DUF3630 family protein: what a nanobody needs at the R72 face

The most distinctive residue of this site is an arginine, carried on a target loop. Around it the surface is mostly uncharged: strand leucines and a phenylalanine, a proline-containing loop, and a helix lined with alanine and serine, with a glutamate at its far end. A binder here has to deal with grease and with isolated charges at once. The target is a DUF3630 family protein from Pseudomonadota, and the sequence may be one domain of it. The binder is a nanobody (VHH). Everything below, structures and outcomes alike, is computational prediction; no assay stands behind it.

Target sequence: MAKTYLFLKPSELPLSASDLSAESVSPIGAEEVATCLKQALPSLAWSSPTEASGETENGWVEFSQPGEGSTRSLALRCSLRSDYSSLVQSLCDRFGWVAFDQTPMMFQPHRIPTAV

Starting nanobody: DVQLQASGGGSVQAGGSLRLSCVASQNTFDFIRMGWYRQVPGSQRERVALIIADLVFAAGSVEGRFTISRDNAKNSIYLQMNNLKPEDSAVYYCRAYNFQPYWGQGTQVTVSS

Modelled complex:
């Protein structure tokens, strides 16, 4: 079993959960994701332009984007047995992404996660 | 203006299943956030299930029993309700966001013991 986080690229920050619409998020292109993840997590192994996996100090991670090319989201699948919230927060802080876990809580750059 | 049409309610015995449907008047691909809520008379509406882009959530009281899904080809979301209990009896509403919240009209679910 695995935990899933979903990253979105907001058009403006801070983002309210009530403001989630097609206009409040921007596509996250595969080239952008790859550039960002290679900077932050250079040890990931890339099995395709949109799929990468590897060990981090938080544990094993699997990143993917559905479909080919641009998409609205980046998925992180990870172990239920480890706490990945610091990794998720650091990616949000660094790249200006928001993220959701399955409870759901919303992570935003430089802000404490809030309930959705 | 967006319209949401909920259907699929009815009466079932405990342990039974129902599938609720909600059809939107515009492409559901354009909604990032959609969900199902329920209301018992005298109480506030409570969130039962939520979809955010590709991620789905269910309230703890229905986790493992209820599943939300989306079919953009049919401009619809669904709530599959399994192992129904009398406490699940309520009016169920679908909700969508596109710059503002939109609510469907309710569909009654009644679970008898």
């Amino acid at each position: 079993m695995a935990k899933t986080y979903l990253f979105l690229k907001p058009s403006e920050l801070p983002l309210s959960a009530s403001d989630l619409s097609a206009e409040s998020v921007s596509p996250i292109g595969a080239e952008e994701v790859a550039t960002c993840l290679k900077q932050a997590l250079p040890s990931l192994a890339w099995s395709s332009p949109t799929e990468a996996s590897g060990e981090t100090e938080n544990g094993w991670v699997e990143f993917s984007q559905p479909g080919e090319g641009s998409t609205r989201s980046l998925a992180l699948r990870c172990s239920l047995r480890s706490d990945y919230s610091s990794l998720v927060q650091s990616l949000c802080d660094r790249f200006g992404w928001v993220a959701f876990d399955q409870t759901p809580m919303m992570f935003q750059p430089h802000r404490i996660p809030t309930a959705v | 203006d967006v319209q949401l049409q909920a259907s699929g309610g009815g009466s079932v015995q405990a342990g039974g299943s129902l599938r609720l449907s909600c059809v939107a008047s515009q492409n559901t691909f354009d909604f990032i956030r959609m969900g199902w809520y329920r209301q018992v008379p005298g109480s506030q509406r409570e969130r039962v299930a939520l979809i955010i882009a590709d991620l789905v959530f269910a309230a703890g009281s229905v986790e493992g029993r209820f599943t939300i899904s989306r079919d953009n080809a049919k401009n619809s979301i669904y709530l599959q309700m399994n192992n129904l209990k009398p406490e699940d009896s309520a009016v169920y509403y679908c909700r969508a966001y596109n710059f503002q919240p939109y609510w469907g009209q309710g569909t009654q679910v009644t679970v008898s013991s």

The arginine is R72 of the target. The leucines are L6 and L8, the phenylalanine is F100, the proline loop includes Q102 and P104, the helix includes A17 and S18, and the glutamate is E23. Binder numbering runs straight along the chain. The starting design has no reliable modelled pose, so its contacts cannot be assigned. It is the first current lead.

1. Y97->N. Y97 is in the binder's CDR3, and its partners on the target are unknown at this stage. The mutation swaps a large aromatic side chain for a small polar one. For the nanobody in complex with the target, Y97->N is predicted to be a roughly affinity-neutral change, and the current lead stays. The new design has no dependable pose either, so the contacts offer no explanation.

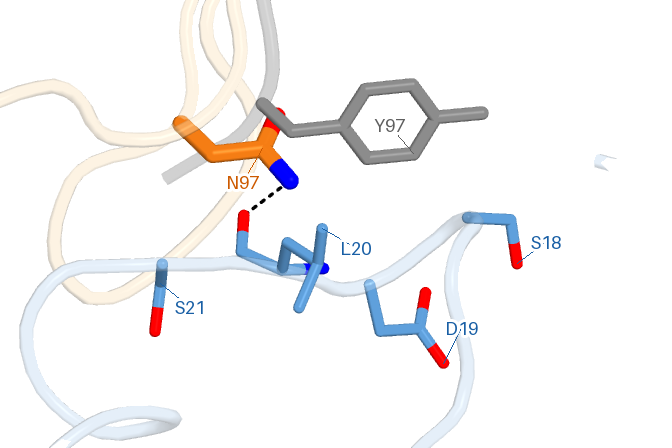
Close-up of Y97->N, with the old side chain in gray, the new one in orange and target residues S18, D19, L20 and S21 in blue. In every panel, a dashed line is a polar contact in that particular model; the description keeps to bonds found in a majority of the models.

2. I32->K. I32 is a CDR1 residue, again without assignable contacts. Lysine replaces a branched hydrophobic side chain with a long, positively charged one. Flag on I32->K: possible affinity loss, by prediction. The current lead is kept. The pose remains uncertain; a plausible reading is that a charge is costly where a greasy side chain was available for burial.

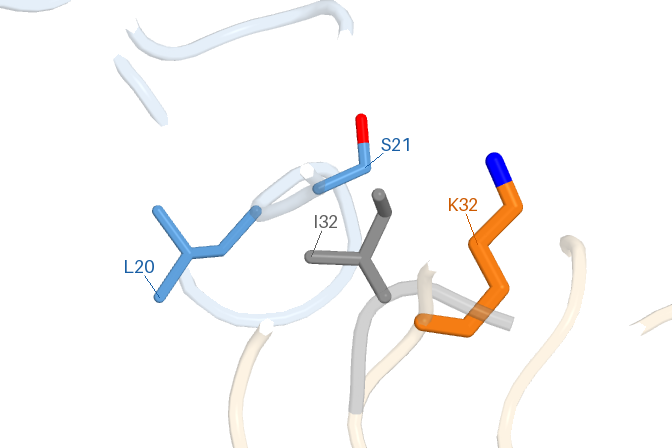
Close-up of I32->K, with the old binder laid onto the new pose, near target residues L20 and S21.

3. I52->P. I52 sits in CDR2, and its contacts are also unresolved. Proline is still nonpolar, but it is rigid and lacks the backbone NH that other residues have. Log: mut=I52->P vs ref=the current lead -> worse, as modelled. The mutation is dropped. No trustworthy contacts appear, so the cause stays open, though proline's constraint on the loop is a reasonable suspect.

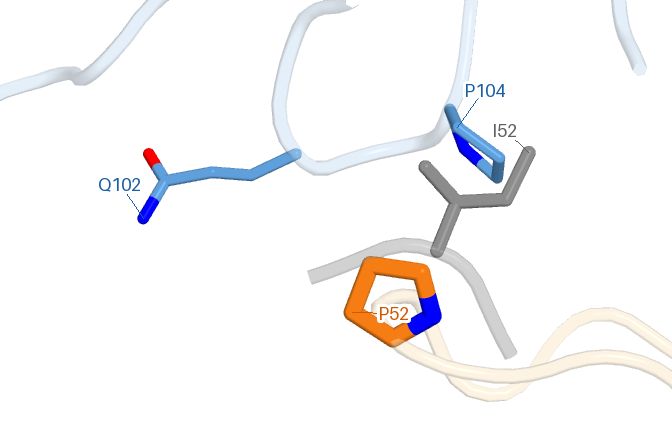
Close-up of I52->P, with the old binder laid onto the new pose, near target residues Q102 and P104.

4. L50->R. L50 is at the start of CDR2, its partners still unclear. Arginine brings length and a positive charge in place of a compact hydrophobic group. In our computational screen, L50->R is predicted to weaken binding, and the current lead does not change. With no firm pose, the likeliest explanation is only a general one: arginine is harder to bury than leucine.

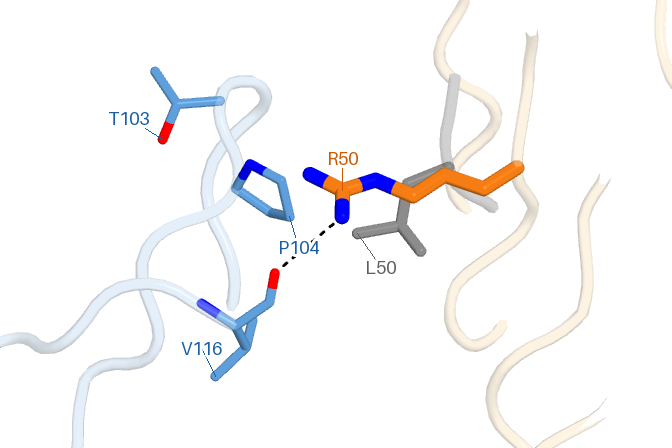
Close-up of L50->R, near target residues T103, P104 and V116.

5. F29->S. F29 belongs to CDR1, and what it touches cannot be said yet. Serine removes the aromatic ring and leaves a small hydroxyl group. F29->S appears to have little or no effect on predicted binding to the target, so the current lead stands. The model gives no contacts to interpret, and the result says little about the position until a pose is available.

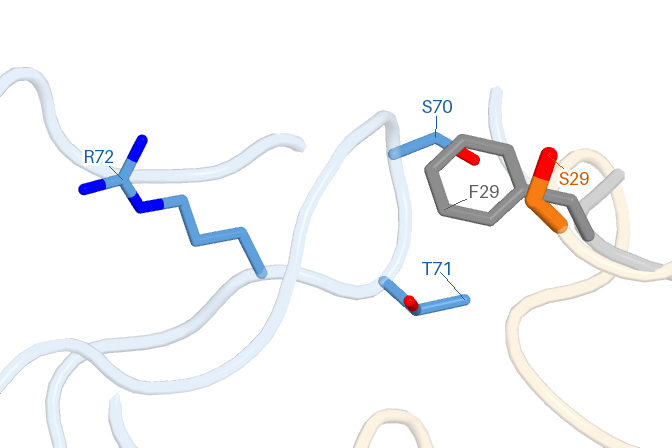
Close-up of F29->S, near target residues S70, T71 and R72.

6. F57->I. F57 is toward the end of CDR2, with no assignable contacts. The mutation keeps the position hydrophobic but trades a flat ring for a smaller, branched side chain. For the nanobody in complex with the target, F57->I is predicted to be a strongly affinity-enhancing change, and it becomes the current lead. A confident contact now appears: I57 packs against the target's Q102 and P104. The smaller side chain probably suits this spot better than the ring.

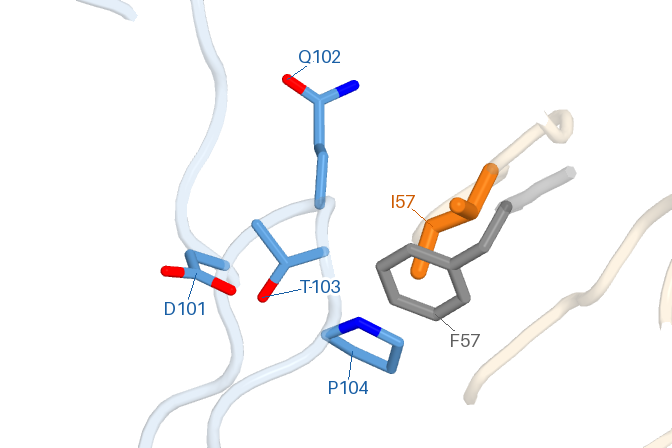
Close-up of F57->I, near target residues D101, Q102, T103 and P104.

7. R33->L. R33, in CDR1, rests against the target's L20. Leucine gives up the positive charge and is shorter and fully nonpolar. Flag on R33->L: possible affinity gain, by prediction, and the mutation is carried forward. L33 now packs on A17 of the target helix, while the binder's L50 loses its contact with P104. An uncharged side chain likely fits these nonpolar neighbors better than arginine does.

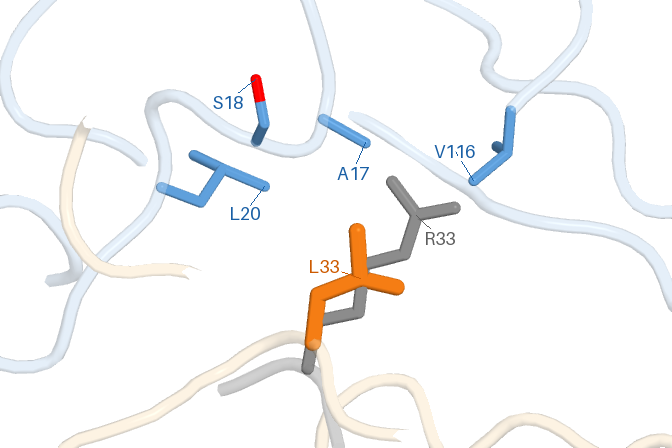
Close-up of R33->L, near target residues A17, S18, L20 and V116.

8. I57->T. This returns to CDR2, where I57 packs on the target's Q102 and P104. Threonine is also branched and only a little smaller, but carries a hydroxyl group. Log: mut=I57->T vs ref=the current lead -> far worse, as modelled. I57 is retained. The variant has no reliable pose. Since the shapes are similar, the added polarity is the likelier problem.

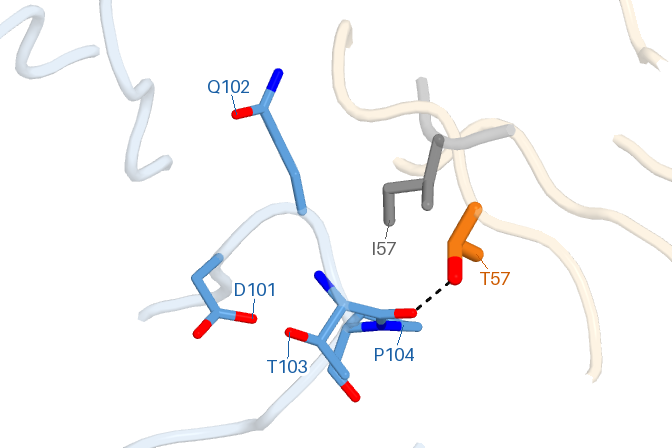
Close-up of I57->T, near target residues D101, Q102, T103 and P104.

9. D54->L. D54, in CDR2, packs on the target's L6 and P66 and hydrogen-bonds to S73. Leucine could still pack on the first two, but has neither charge nor hydrogen-bonding group in its side chain. In our computational screen, D54->L is predicted to weaken binding by a large margin, and D54 stays in the current lead. The confident pose is gone. Losing the polar link to S73 is a probable part of the reason.

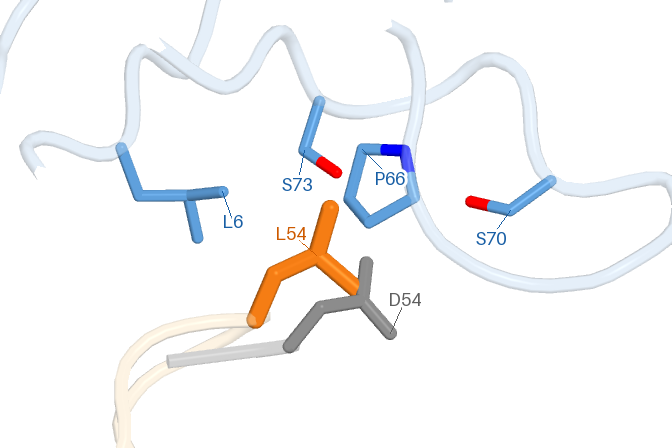
Close-up of D54->L, with the variant laid onto the earlier design's pose, near target residues L6, P66, S70 and S73.

10. D54->E. The same CDR2 residue, with the same contacts to L6, P66 and S73, now becomes glutamate: the charge is kept and the side chain grows by one carbon. D54->E appears to improve predicted binding to the target, and it joins the current lead. E54 keeps the hydrogen bond to S73 and forms a salt bridge with the target's R72. The extra reach toward that positive charge probably accounts for the gain.

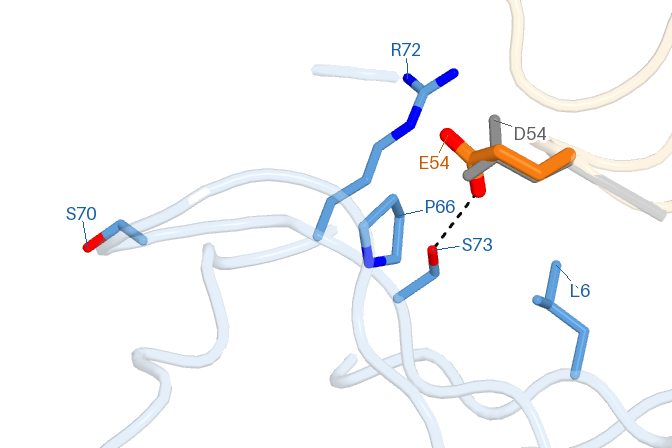
Close-up of D54->E, near target residues L6, P66, S70, R72 and S73.

11. F99->K. F99, in CDR3, makes only glancing contact with the target's S18, D19, S21 and E23. Lysine exchanges the aromatic ring for a flexible, positively charged chain. For the nanobody in complex with the target, F99->K is predicted to be an affinity-enhancing change and is carried forward. K99 forms a salt bridge with E23. Opposite charges meeting in a polar neighborhood are the likely benefit.

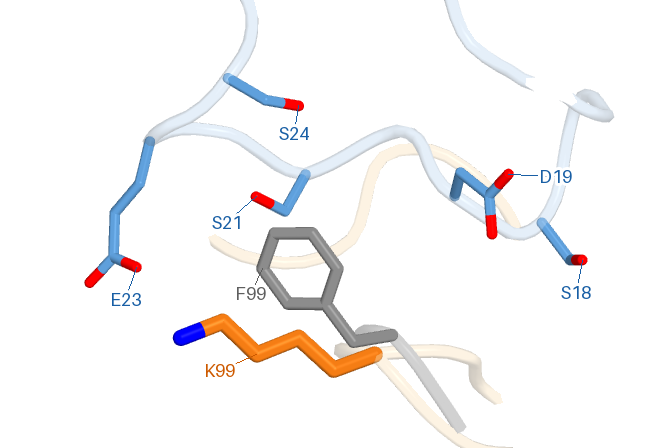
Close-up of F99->K, near target residues S18, D19, S21, E23 and S24.

12. I57->N. I57 still packs on Q102 and P104 of the target. Asparagine is polar and can hydrogen-bond through its side chain. Flag on I57->N: possible affinity loss, by prediction, so the current lead keeps I57. N57 does bond to the backbone of Q102 and T103 and still packs on P104, and the binder's I52 gains contact with P104. Those bonds apparently do not repay the lost hydrophobic surface.

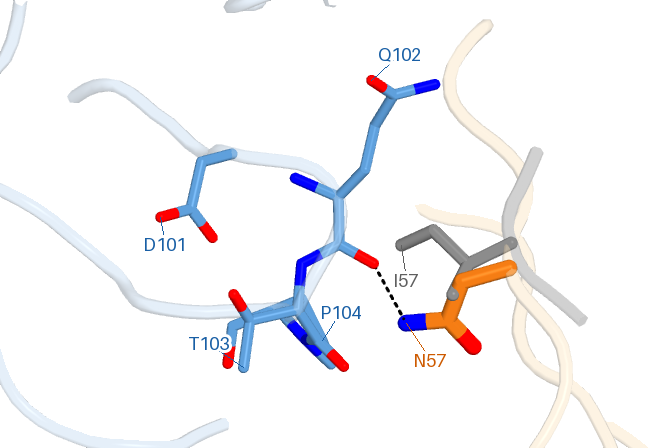
Close-up of I57->N, near target residues D101, Q102, T103 and P104.

13. L55->K. L55, in CDR2, packs on the target's T4, L6, F100 and Q102. Lysine is longer and ends in a positive charge. Log: mut=L55->K vs ref=the current lead -> far worse, as modelled. The mutation is rejected. K55 hydrogen-bonds to T4 and still packs on L6, but F100 and Q102 are lost. Nearby, the binder's A53 leaves L8 and E54 leaves P66. A charge is probably a poor match for this greasy patch.

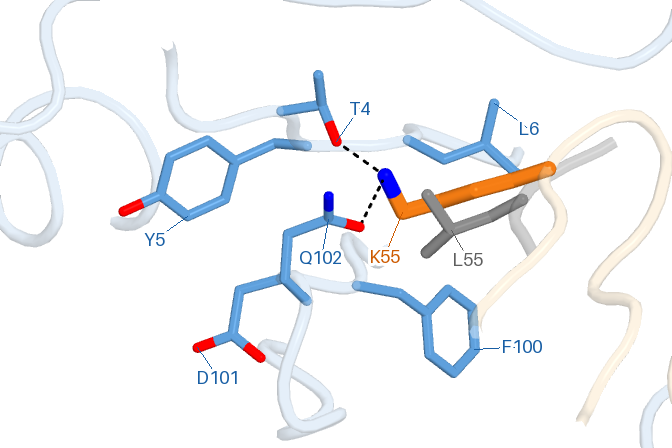
Close-up of L55->K, near target residues T4, Y5, L6, F100, D101 and Q102.

14. F29->S. The CDR1 swap seen earlier is repeated on the current lead, where F29 packs on the target's R72 and hydrogen-bonds to it through its backbone. In our computational screen, F29->S is now predicted to weaken binding, and F29 stays. S29 only grazes A22. The E54-R72 salt bridge disappears, as does the close approach of the binder's own R70 to R72; K99 gains a backbone-to-backbone bond with S18. Serine is likely too small to replace the ring's contact with the arginine.

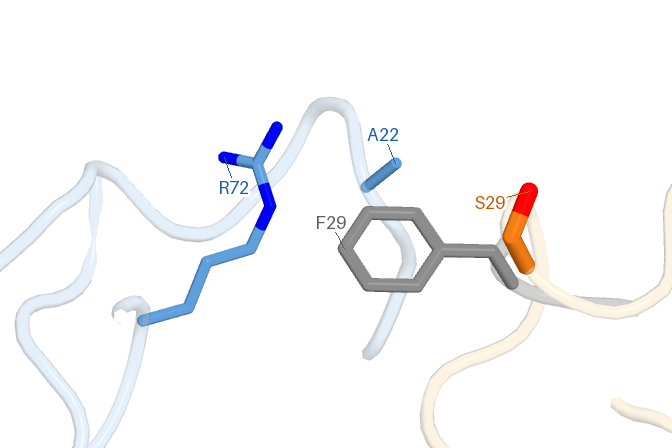
Close-up of F29->S on the current lead, near target residues A22 and R72.

15. F29->M. The starting contacts are the same: packing on the target's R72 and a backbone hydrogen bond to it. Methionine is long and hydrophobic, but not aromatic. F29->M appears to impair predicted binding to the target, and the current lead is unchanged. M29 keeps the backbone bond but not the packing. The E54-R72 salt bridge and the A53 contact with L8 are also missing. An aromatic ring probably sits better against arginine than a flexible chain does.

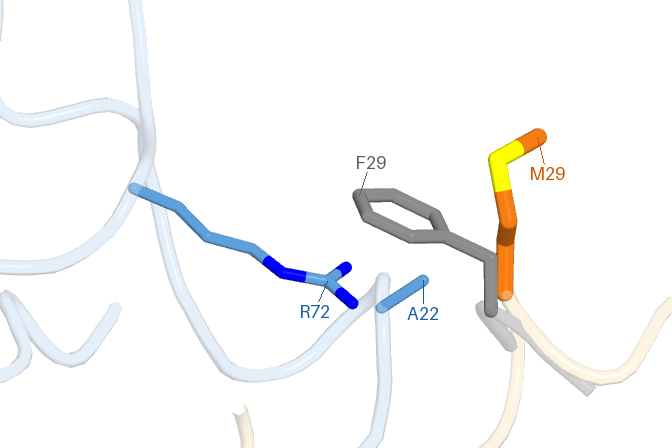
Close-up of F29->M, near target residues A22 and R72.

16. Y97->W. Y97, in CDR3, packs on the target's S18. Tryptophan is larger, still aromatic, and has no hydroxyl group. For the nanobody in complex with the target, Y97->W is predicted to be a roughly affinity-neutral change, and Y97 is retained. W97 packs on S18 as well, while A53 loses L8. The small serine may simply offer little for a bigger ring to exploit.

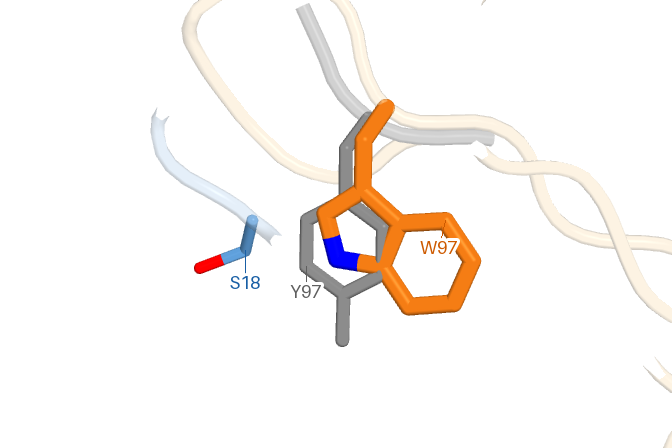
Close-up of Y97->W, near target residue S18.

17. A53->F. A53, in CDR2, packs on the target's L8. Phenylalanine puts a bulky ring in place of a single methyl group. Flag on A53->F: possible affinity loss, by prediction, so A53 stays. F53 reaches L6, L8, G69, R72 and S73. Elsewhere, L33 moves from A17 to L20, V56 gains a backbone bond to Q102, and Y97 bonds to the backbone of S18. But E54 loses its salt bridge with R72, and the binder's R70 is no longer close to that arginine. The ring's bulk may cost more, through that lost salt bridge, than its added contacts return.

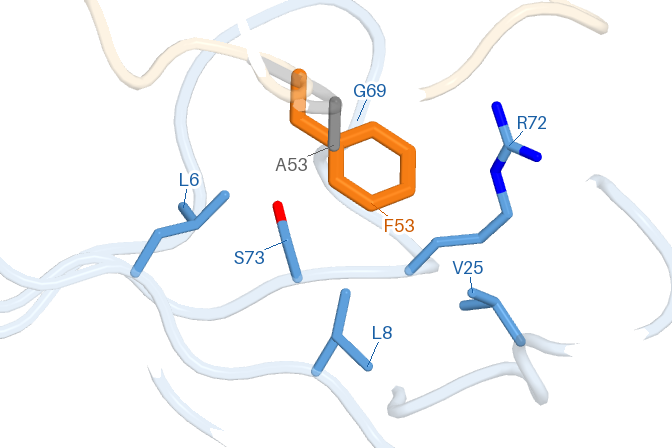
Close-up of A53->F, near target residues L6, L8, V25, G69, R72 and S73.

The best design overall is the lead set by F99->K. It combines F57->I, R33->L, D54->E and F99->K, and is predicted to bind far better than the starting nanobody, with a confident modelled interface.

Final nanobody: DVQLQASGGGSVQAGGSLRLSCVASQNTFDFILMGWYRQVPGSQRERVALIIAELVIAAGSVEGRFTISRDNAKNSIYLQMNNLKPEDSAVYYCRAYNKQPYWGQGTQVTVSS

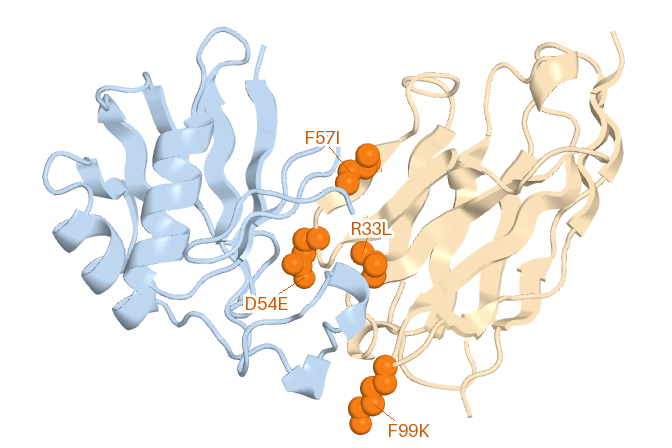
The whole final complex, with the target in pale blue, the binder in pale orange and the side chains that differ from the start as orange spheres.

What this target wants from a binder

The predictions favor a hydrophobic CDR2 with one acid set into it. Position 55 needs a greasy side chain against T4, L6, F100 and Q102; lysine there is heavily penalized. Position 57 favors isoleucine against Q102 and P104. Phenylalanine, threonine and asparagine all fare worse, so both size and polarity seem to matter, and a new hydrogen bond is not enough compensation. Position 53 is best left small beside L8, since the one larger residue tried there gains contacts and still loses ground.

Position 54 needs a negative charge with reach. Glutamate pairs with R72 and S73, aspartate is a shorter second best, and leucine fails badly. Position 29 supports the same arginine: with a confident pose in place, phenylalanine is preferred to serine or methionine. The salt bridge at 54 is missing from both of those variants, so the two positions may depend on each other.

On the helix side, position 33 favors leucine over arginine near A17 and S18, and position 99 favors lysine, which finds E23. Position 97 packs on S18 but tolerates change: neither asparagine, tried before there was a firm pose, nor tryptophan makes a clear difference.

Other lessons are less certain. I32 packs on L20, S21, V25 and R72 in the final model, and I52 on F100, which fits the predicted losses with lysine and proline; those trials, however, had no dependable pose. Arginine at position 50 is also disfavored, for reasons the contacts do not settle.

Overall, the predictions favor placing charge only where an opposite charge waits, at R72 and E23, and keeping the surfaces between them hydrophobic and modest in size. What to avoid is a polar or charged side chain against the leucine, phenylalanine and proline patch, or added bulk that disturbs the salt bridge to R72.